# Fitting a minibinder to a DUF985 protein

The target is a DUF985 domain-containing protein from Algimonas, possibly one domain of a longer chain: MVDAAITLIEKHGLLPHPEGGFYRETFRSDIQVETAVGPRSAGTAILYLLNGDDVSRLHKIDADEIWHFHEGAALAIHSLLPDGTACIDVLSPDNPQIVVAAGVWFGAELVERNSYCLVGCTVSPGFEFSGFELADPNMLLQTWPNARNVIARLT

The starting design is a minibinder of 93 residues: MSEEELLEIMFEFIEEILEELRERKENGDSYIDIEASEKDDKGRVVVEMVLKEVNGQLYLMYRFRNQTYPAIIDEDMDAEEVFELVLEEIENR

Folding the sequences together gives this model.
Amino acid sequence: MVDAAITLIEKHGLLPHPEGGFYRETFRSDIQVETAVGPRSAGTAILYLLNGDDVSRLHKIDADEIWHFHEGAALAIHSLLPDGTACIDVLSPDNPQIVVAAGVWFGAELVERNSYCLVGCTVSPGFEFSGFELADPNMLLQTWPNARNVIARLT
Amino acid sequence: MSEEELLEIMFEFIEEILEELRERKENGDSYIDIEASEKDDKGRVVVEMVLKEVNGQLYLMYRFRNQTYPAIIDEDMDAEEVFELVLEEIENR
């Protein structure tokens, strides 16, 4: 029996992402918008896959990101909020769209690790590597000490 | 800027990134995040390369002609080997 995640990786030409999981950029707008750091694409979209014990490591981007459920099992999206609290949003067929605001540290994991999830991620203004940071767990623990276990799992 | 000029810049960035990677590894640095970028006269990014090491694996993320690509590389690859991977990805769209 072929693993559904392997089939999806091959079907969509998904490649490893440094945050974890597999992705492919499927859209980058030719429309440019002005931002505080100069002109940027108006938006980008990727397909993104988590399988088994894959995680989306805690990261931050300088744009708003929307996660769109496509298929598979539910994802837990963990956000470390500016007020020092942490929250969980579950992405699933019943809650198929979750927004993470620019500048928020967040990551994700499968609710049930013997599964997979395929999602869309849209970023507005469009994603640039210069605006992407992977978390240092020691830095995060200074502000979110009560999220120690989440930080340990997602770094 | 012509495609030939952009490809020349990409090769130069690969050389610079690999040289800095080797220097950091020689110095025992445990965190690898090396960036290079070029902007046009309107401030738009036309070439961007970022090398990151995550769990012992090196990811070269790059953008060419407003599209992004990833590559997994080894620290002992030379610039020509890395550039051949990049060229194959760009030519295959």
């Amino acid at each position: 029996m072929v693993d559904a995640a392997i089939t999806l990786i091959e079907k969509h030409g998904l490649l490893p992402h440094p945050e974890g999981g597999f992705y492919r950029e499927t859209f980058r707008s030719d429309i440019q918008v002005e931002t505080a750091v100069g002109p940027r694409s108006a938006g980008t979209a990727i397909l993104y896959l988590l399988n088994g014990d894959d995680v989306s490591r805690l990261h931050k981007i300088d744009a708003d990101e929307i996660w769109h459920f496509h298929e598979g099992a539910a994802l837990a999206i963990h956000s470390l909020l500016p007020d020092g609290t942490a929250c969980i949003d579950v992405l699933s067929p019943d809650n198929p769209q979750i927004v993470v605001a620019a500048g928020v540290w967040f990551g994700a994991e499968l609710v049930e690790r013997n599964s997979y999830c395929l999602v869309g991620c849209t970023v507005s203004p469009g994603f640039e590597f210069s605006g992407f940071e992977l978390a240092d767990p020691n830095m995060l623990l200074q502000t979110w000490p009560n999220a120690r276990n989440v930080i340990a799992r997602l770094t | 800027m012509s495609e030939e000029e952009l490809l020349e810049i990409m090769f130069e960035f690969i050389e610079e990134i690999l040289e800095e990677l080797r220097e950091r590894k020689e110095n025992g640095d445990s965190y690898i995040d090396i960036e290079a970028s070029e902007k046009d006269d309107k401030g738009r990014v036309v070439v961007e390369m970022v090398l990151k090491e995550v769990n012992g694996q090196l990811y070269l993320m790059y953008r060419f002609r407003n599209q992004t690509y990833p590559a997994i590389i080894d620290e002992d690859m030379d610039a020509e080997e890395v550039f051949e991977l990049v060229l194959e990805e760009i030519e295959n769209r």

The site combines the target's strands and loops. One stretch runs from Leu15 through Pro18, another from Tyr23 through Gln32, and a third from Glu128 through Leu134. The binder meets this surface mainly with the side chains of a beta sheet.

Each trial makes one or two substitutions in the running best and is compared with it. All structures and binding effects here come from computation, not experiment.

## The face of the binder's sheet

What happens with E48T and Y59K together? On the binder's second strand, Glu48 rests against the target's Phe129 and hydrogen bonds to the backbone of Ser130. Tyr59, on the third strand, lies against the target's Pro18.

Predicted affinity decreases, and the starting design stays. The variant cannot be placed reliably on the target, so there are no new contacts to interpret. Lysine may be a poor replacement for a ring beside proline, but either substitution could be responsible.

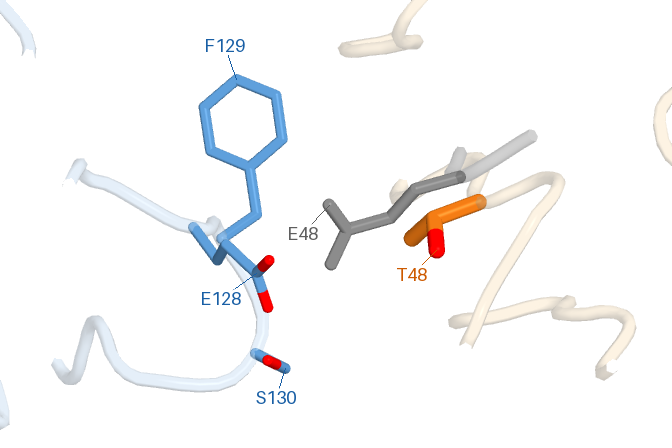
E48T laid onto the earlier design's pose, with the old side chain in gray, the new one in orange and the target's Glu128, Phe129 and Ser130 in blue. The close-ups each come from a single predicted structure, whose polar contacts are dashed; the description keeps to bonds found in a majority of the models.

How about E48D with M61W? The first shortens the acid next to the target's Phe129. The second replaces a third-strand methionine that reaches the target's Pro18, Tyr23 and Phe129.

The modelled interaction gets weaker, and both are dropped. Again no dependable pose emerges. A rigid tryptophan might not fit where flexible methionine does, although this pair cannot establish that.

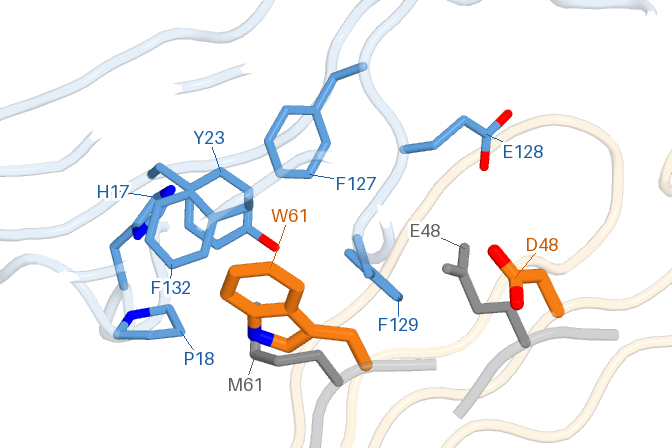
M61W and E48D, with target residues including Pro18, Tyr23 and Phe129.

Does K39R matter? Lys39, on the binder's first strand, only grazes the target's Val37.

Computed binding goes up, making this the running best. Arg39 keeps the positive charge and makes the same faint contact, so the contacts here do not explain the gain.

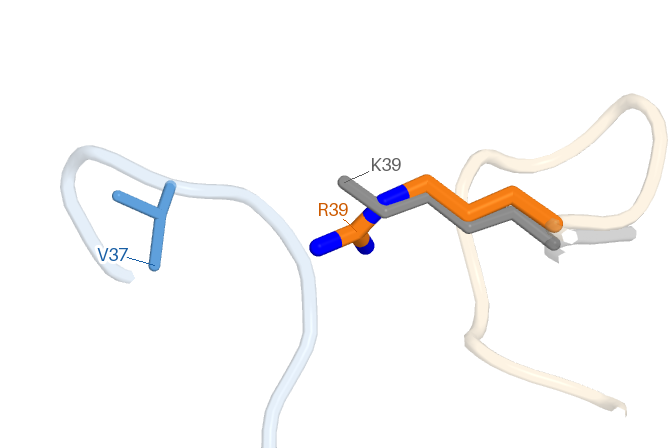
K39R beside the target's Val37.

What follows from R39N and E48M? These replace the binder's new arginine near Val37 and its Glu48, which in the running best hydrogen bonds to the target's backbone at Phe129 and Ser130.

Predicted affinity decreases sharply, and neither is kept. The model finds no trustworthy arrangement for the complex. Methionine cannot reproduce the acid's hydrogen bonds, and asparagine lacks arginine's reach and charge, so either change may contribute.

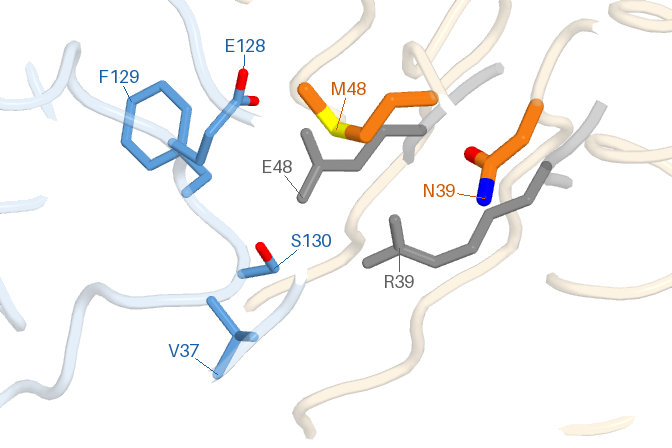
E48M and R39N, with the target's Val37, Glu128, Phe129 and Ser130.

## Around the target's Pro18 and Arg28

What do Y59F and P70T do? The binder's Tyr59 currently sits against the target's His17 and Pro18, while Pro70, on the fourth strand, contacts the target's Leu15 and Tyr23.

The modelled interaction gets much stronger, and both are carried forward. Phe59 keeps the ring's contacts and adds Pro16. Thr70 gives up Leu15 but stays against Tyr23 and hydrogen bonds to it, and the binder's Thr68 gains a hydrogen bond to the target's Arg28. Phenylalanine plausibly suits the proline-rich patch, while threonine offers a hydroxyl and generally fits strands better than proline. Their shares of the gain are unknown.

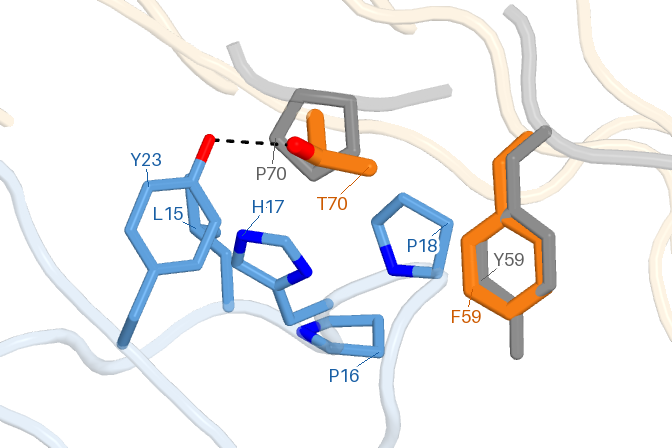
Y59F and P70T, with the target's Leu15, Pro16, His17, Pro18 and Tyr23.

Where do R44H and R63K lead? The binder's loop residue Arg44 brushes the target's Gln32. Arg63, on the third strand, forms a salt bridge with the target's Glu128 but also presses against the like-charged Arg28.

Computed binding goes down, so the running best stands. His44 settles against Gln32 and Pro39, and Lys63 retains both the salt bridge and the charge conflict. The hydrogen bond from the binder's Thr68 to Arg28 disappears, but the contacts offer no clear cause.

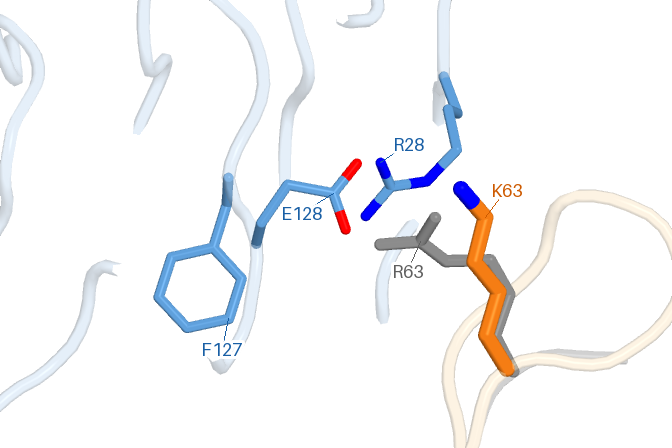
R63K near the target's Arg28, Phe127 and Glu128.

And if F59I is paired with R63Q? This exchanges the binder's ring along the target's Pro16, His17 and Pro18 for a branched chain, and neutralizes the arginine between Arg28 and Glu128.

The pair is expected to reduce affinity greatly and is set aside. Ile59 reaches only Pro18. Gln63 escapes the repulsion but loses the salt bridge and hardly meets Arg28 or Phe129. The binder's Thr70 also loses its packing against Tyr23. New contacts elsewhere, including a hydrogen bond from the binder's Asn55 to the target's Arg57, apparently cannot offset the thinner packing.

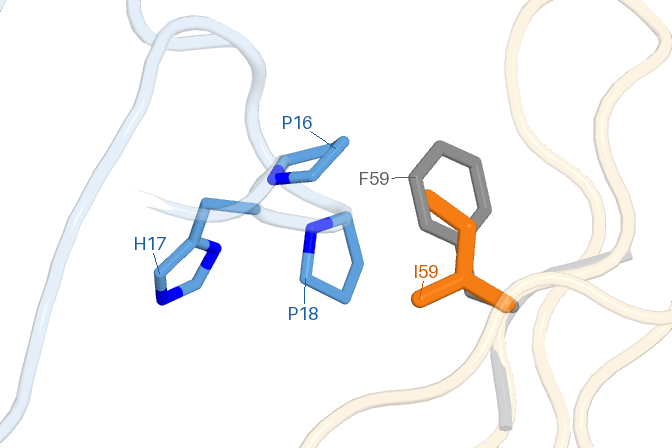
F59I with the target's Pro16, His17 and Pro18.

What about R63F alone? It too replaces the binder's arginine that lies against the target's Arg28 and pairs with Glu128.

Predicted affinity increases, and Phe63 joins the running best. The ring stays against Arg28, though the salt bridge goes, as do hydrogen bonds from the binder's Asn66 and Thr68 to Arg28. The likely advantage is removing repulsion while preserving close contact: lysine kept the charge and glutamine lost the packing. An aromatic face is also a natural partner for arginine.

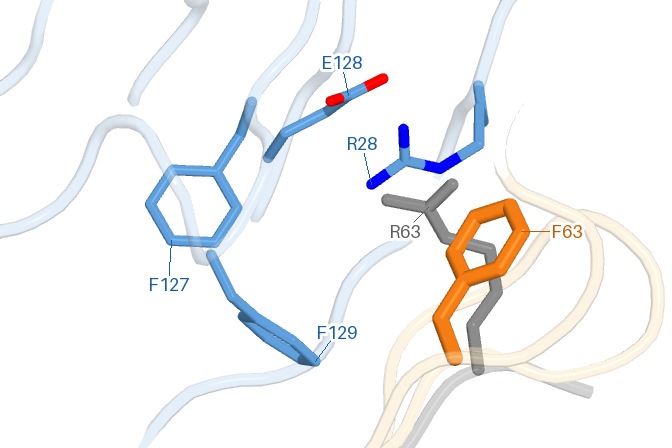
R63F among the target's Arg28, Phe127, Glu128 and Phe129.

## The outer strands and their neighbors

Do D33Q and S37K make a difference? Both positions lie on the binder's first strand, and neither original residue has a lasting contact with the target.

The modelled interaction gets weaker, and the pair is discarded. Gln33 remains uninvolved, Lys37 skims the target's Ser130, and the binder's Lys52 shifts from the target's Phe132 to Leu134, which the binder's Val54 now meets too. These small rearrangements leave the decline unexplained.

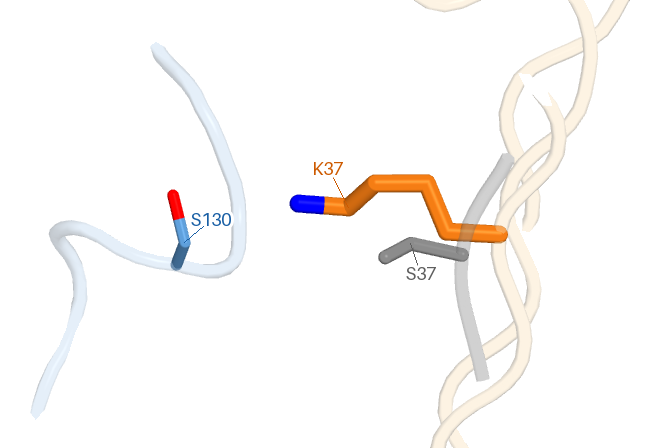
S37K near the target's Ser130.

How does the design respond to K52F and T68M? The binder's second-strand Lys52 leans on the target's Phe132. Thr68, on the fourth strand, nestles against the target's Glu25 and Phe129, hydrogen bonding to Glu25 through both backbone and side chain.

Computed binding goes down, and the running best is unchanged. Phe52 spreads across Pro18, Phe132 and Leu134, and Met68 reaches Tyr23, Glu25, Phe127 and Phe129. The hydrogen bonds to Glu25 are gone, however, and may be worth more than the added hydrophobic contact. Phe52 could also carry a cost.

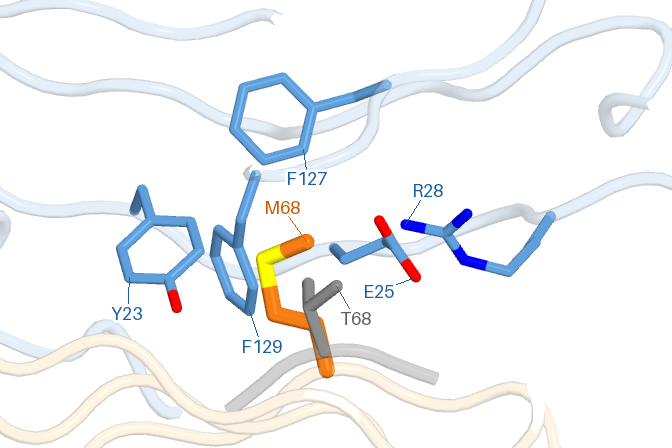
T68M with target residues including Tyr23, Glu25, Phe127 and Phe129.

What comes of E48N with T68D? These remove the charge from the binder's Glu48, against the target's Phe129, and put an acid in place of the threonine bonded to Glu25.

Predicted affinity decreases, so neither is adopted. Asn48 makes only glancing contact with Phe129. Asp68 keeps the backbone hydrogen bond and gains a salt bridge to the target's Arg28, but loses the side-chain bond and brings negative charge close to Glu25. Both replacements for Thr68 give up its hydroxyl, which suggests that it matters, though neither is tested alone.

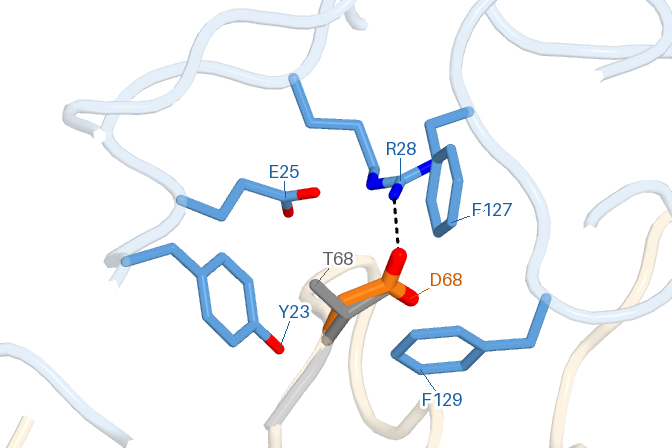
T68D with target residues including Glu25, Arg28 and Phe129.

What is the effect of I72F? Ile72, farther along the binder's fourth strand, touches the target's Pro16.

This substitution is expected to reduce affinity, and isoleucine stays. Phe72 meets the same proline and gains no other partner. The contacts give no reason for the loss, though branched isoleucine may suit the strand better.

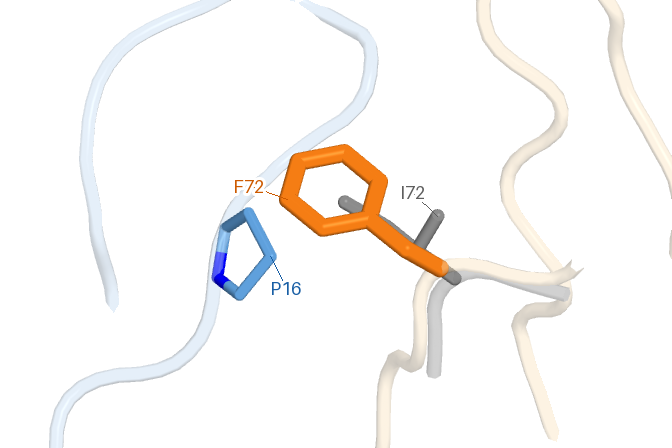
I72F beside the target's Pro16.

## Along the target's Glu128 and Phe129

How do V45A and M61V fare? The binder's loop residue Val45 lightly touches the target's Glu128, while Met61 spans the target's Pro18 and Phe129.

The modelled interaction gets far weaker, and both are left behind. Ala45 has no persistent contact. Val61 still meets Pro18 and Phe129, but the binder's Glu48 and Val50 lose their hold on Phe129, and Glu48 comes near the like-charged Glu128. The binder's Thr68 also loses packing against Glu25. The smaller side chains may unsettle the sheet's fit. With the tryptophan trial, this tentatively favors methionine's length and flexibility at 61.

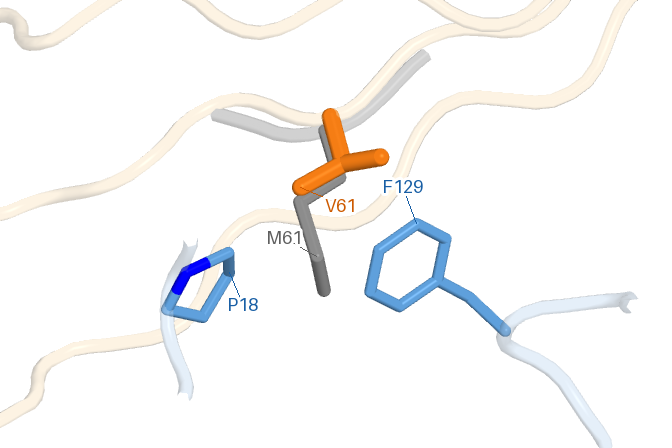
M61V with the target's Pro18 and Phe129.

What happens when E48D accompanies Q67M? The binder's Glu48 lies against the target's Phe129, and Gln67, on the fourth strand, just reaches the target's Glu25.

Computed binding goes up, and both enter the running best. Asp48 preserves the Phe129 contact, while Met67 fits more fully against Glu25, perhaps along its carbon chain. That added packing could help, but neither substitution is isolated. E48D also appeared in the weaker variant with M61W, so its value remains uncertain.

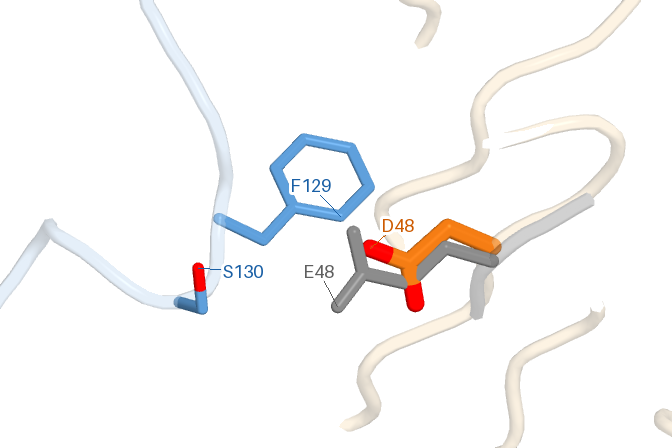
E48D beside the target's Phe129 and Ser130.

Does V45L change anything? It enlarges the binder's loop valine, which makes marginal contact with the target's Glu128.

Predicted affinity stays about the same, and valine is retained. Leu45 makes fuller contact with Glu128, but a hydrophobic side chain probably gains little beside an acid at the interface's edge.

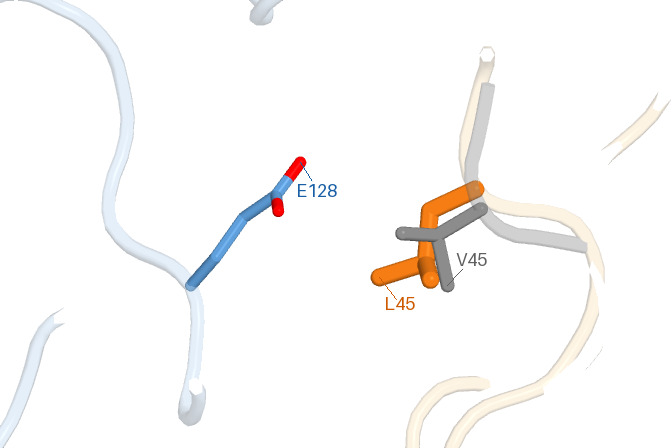
V45L next to the target's Glu128.

## The interface as a whole

The best design overall carries K39R, E48D, Y59F, R63F, Q67M and P70T: MSEEELLEIMFEFIEEILEELRERKENGDSYIDIEASERDDKGRVVVDMVLKEVNGQLFLMYFFRNMTYTAIIDEDMDAEEVFELVLEEIENR

Its predicted affinity is far higher than the starting design's, and the interface is modelled with confidence. Here the binder's Arg39 forms a salt bridge with the target's Glu128, the partner once held by Arg63.

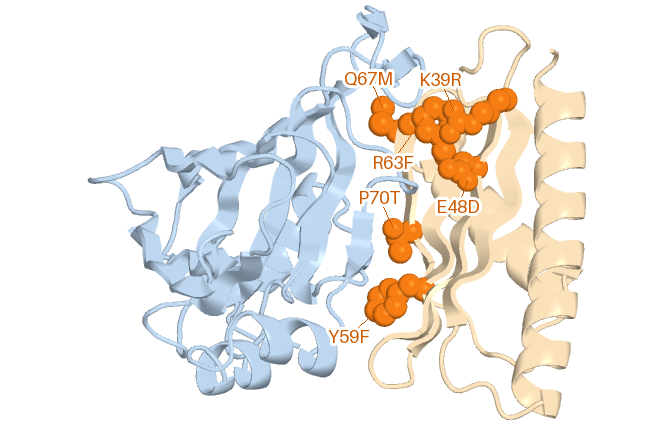
The final complex, with the target in pale blue, the binder in pale orange and side chains that differ from the start as orange spheres.

The predictions favor a sheet that covers the target's prolines and aromatic rings. On the binder, that means phenylalanine at 59 along Pro16, His17 and Pro18, isoleucine at 72 beside Pro16, and flexible methionine at 61 among Pro18, Phe129 and Phe132. Val50 and an acid at 48 also rest against Phe129, and Lys52 meets Phe132.

For the target's polar groups, they favor threonines at binder positions 68 and 70, hydrogen bonding to Glu25 and Tyr23, with Met67 alongside Glu25. They also favor an aromatic ring at 63 against Arg28 and arginine at 39 within reach of Glu128. Single substitutions directly support the choices at 39, 63 and 72, while the others rest on paired changes or modelled contacts.

The predictions argue against like charges beside the target's Arg28 or Glu25, smaller side chains at binder positions 59 and 61, and extra bulk at 61 or 72. Added hydrophobic contact is not expected to help on its own, particularly where it costs the hydrogen bonds to Glu25.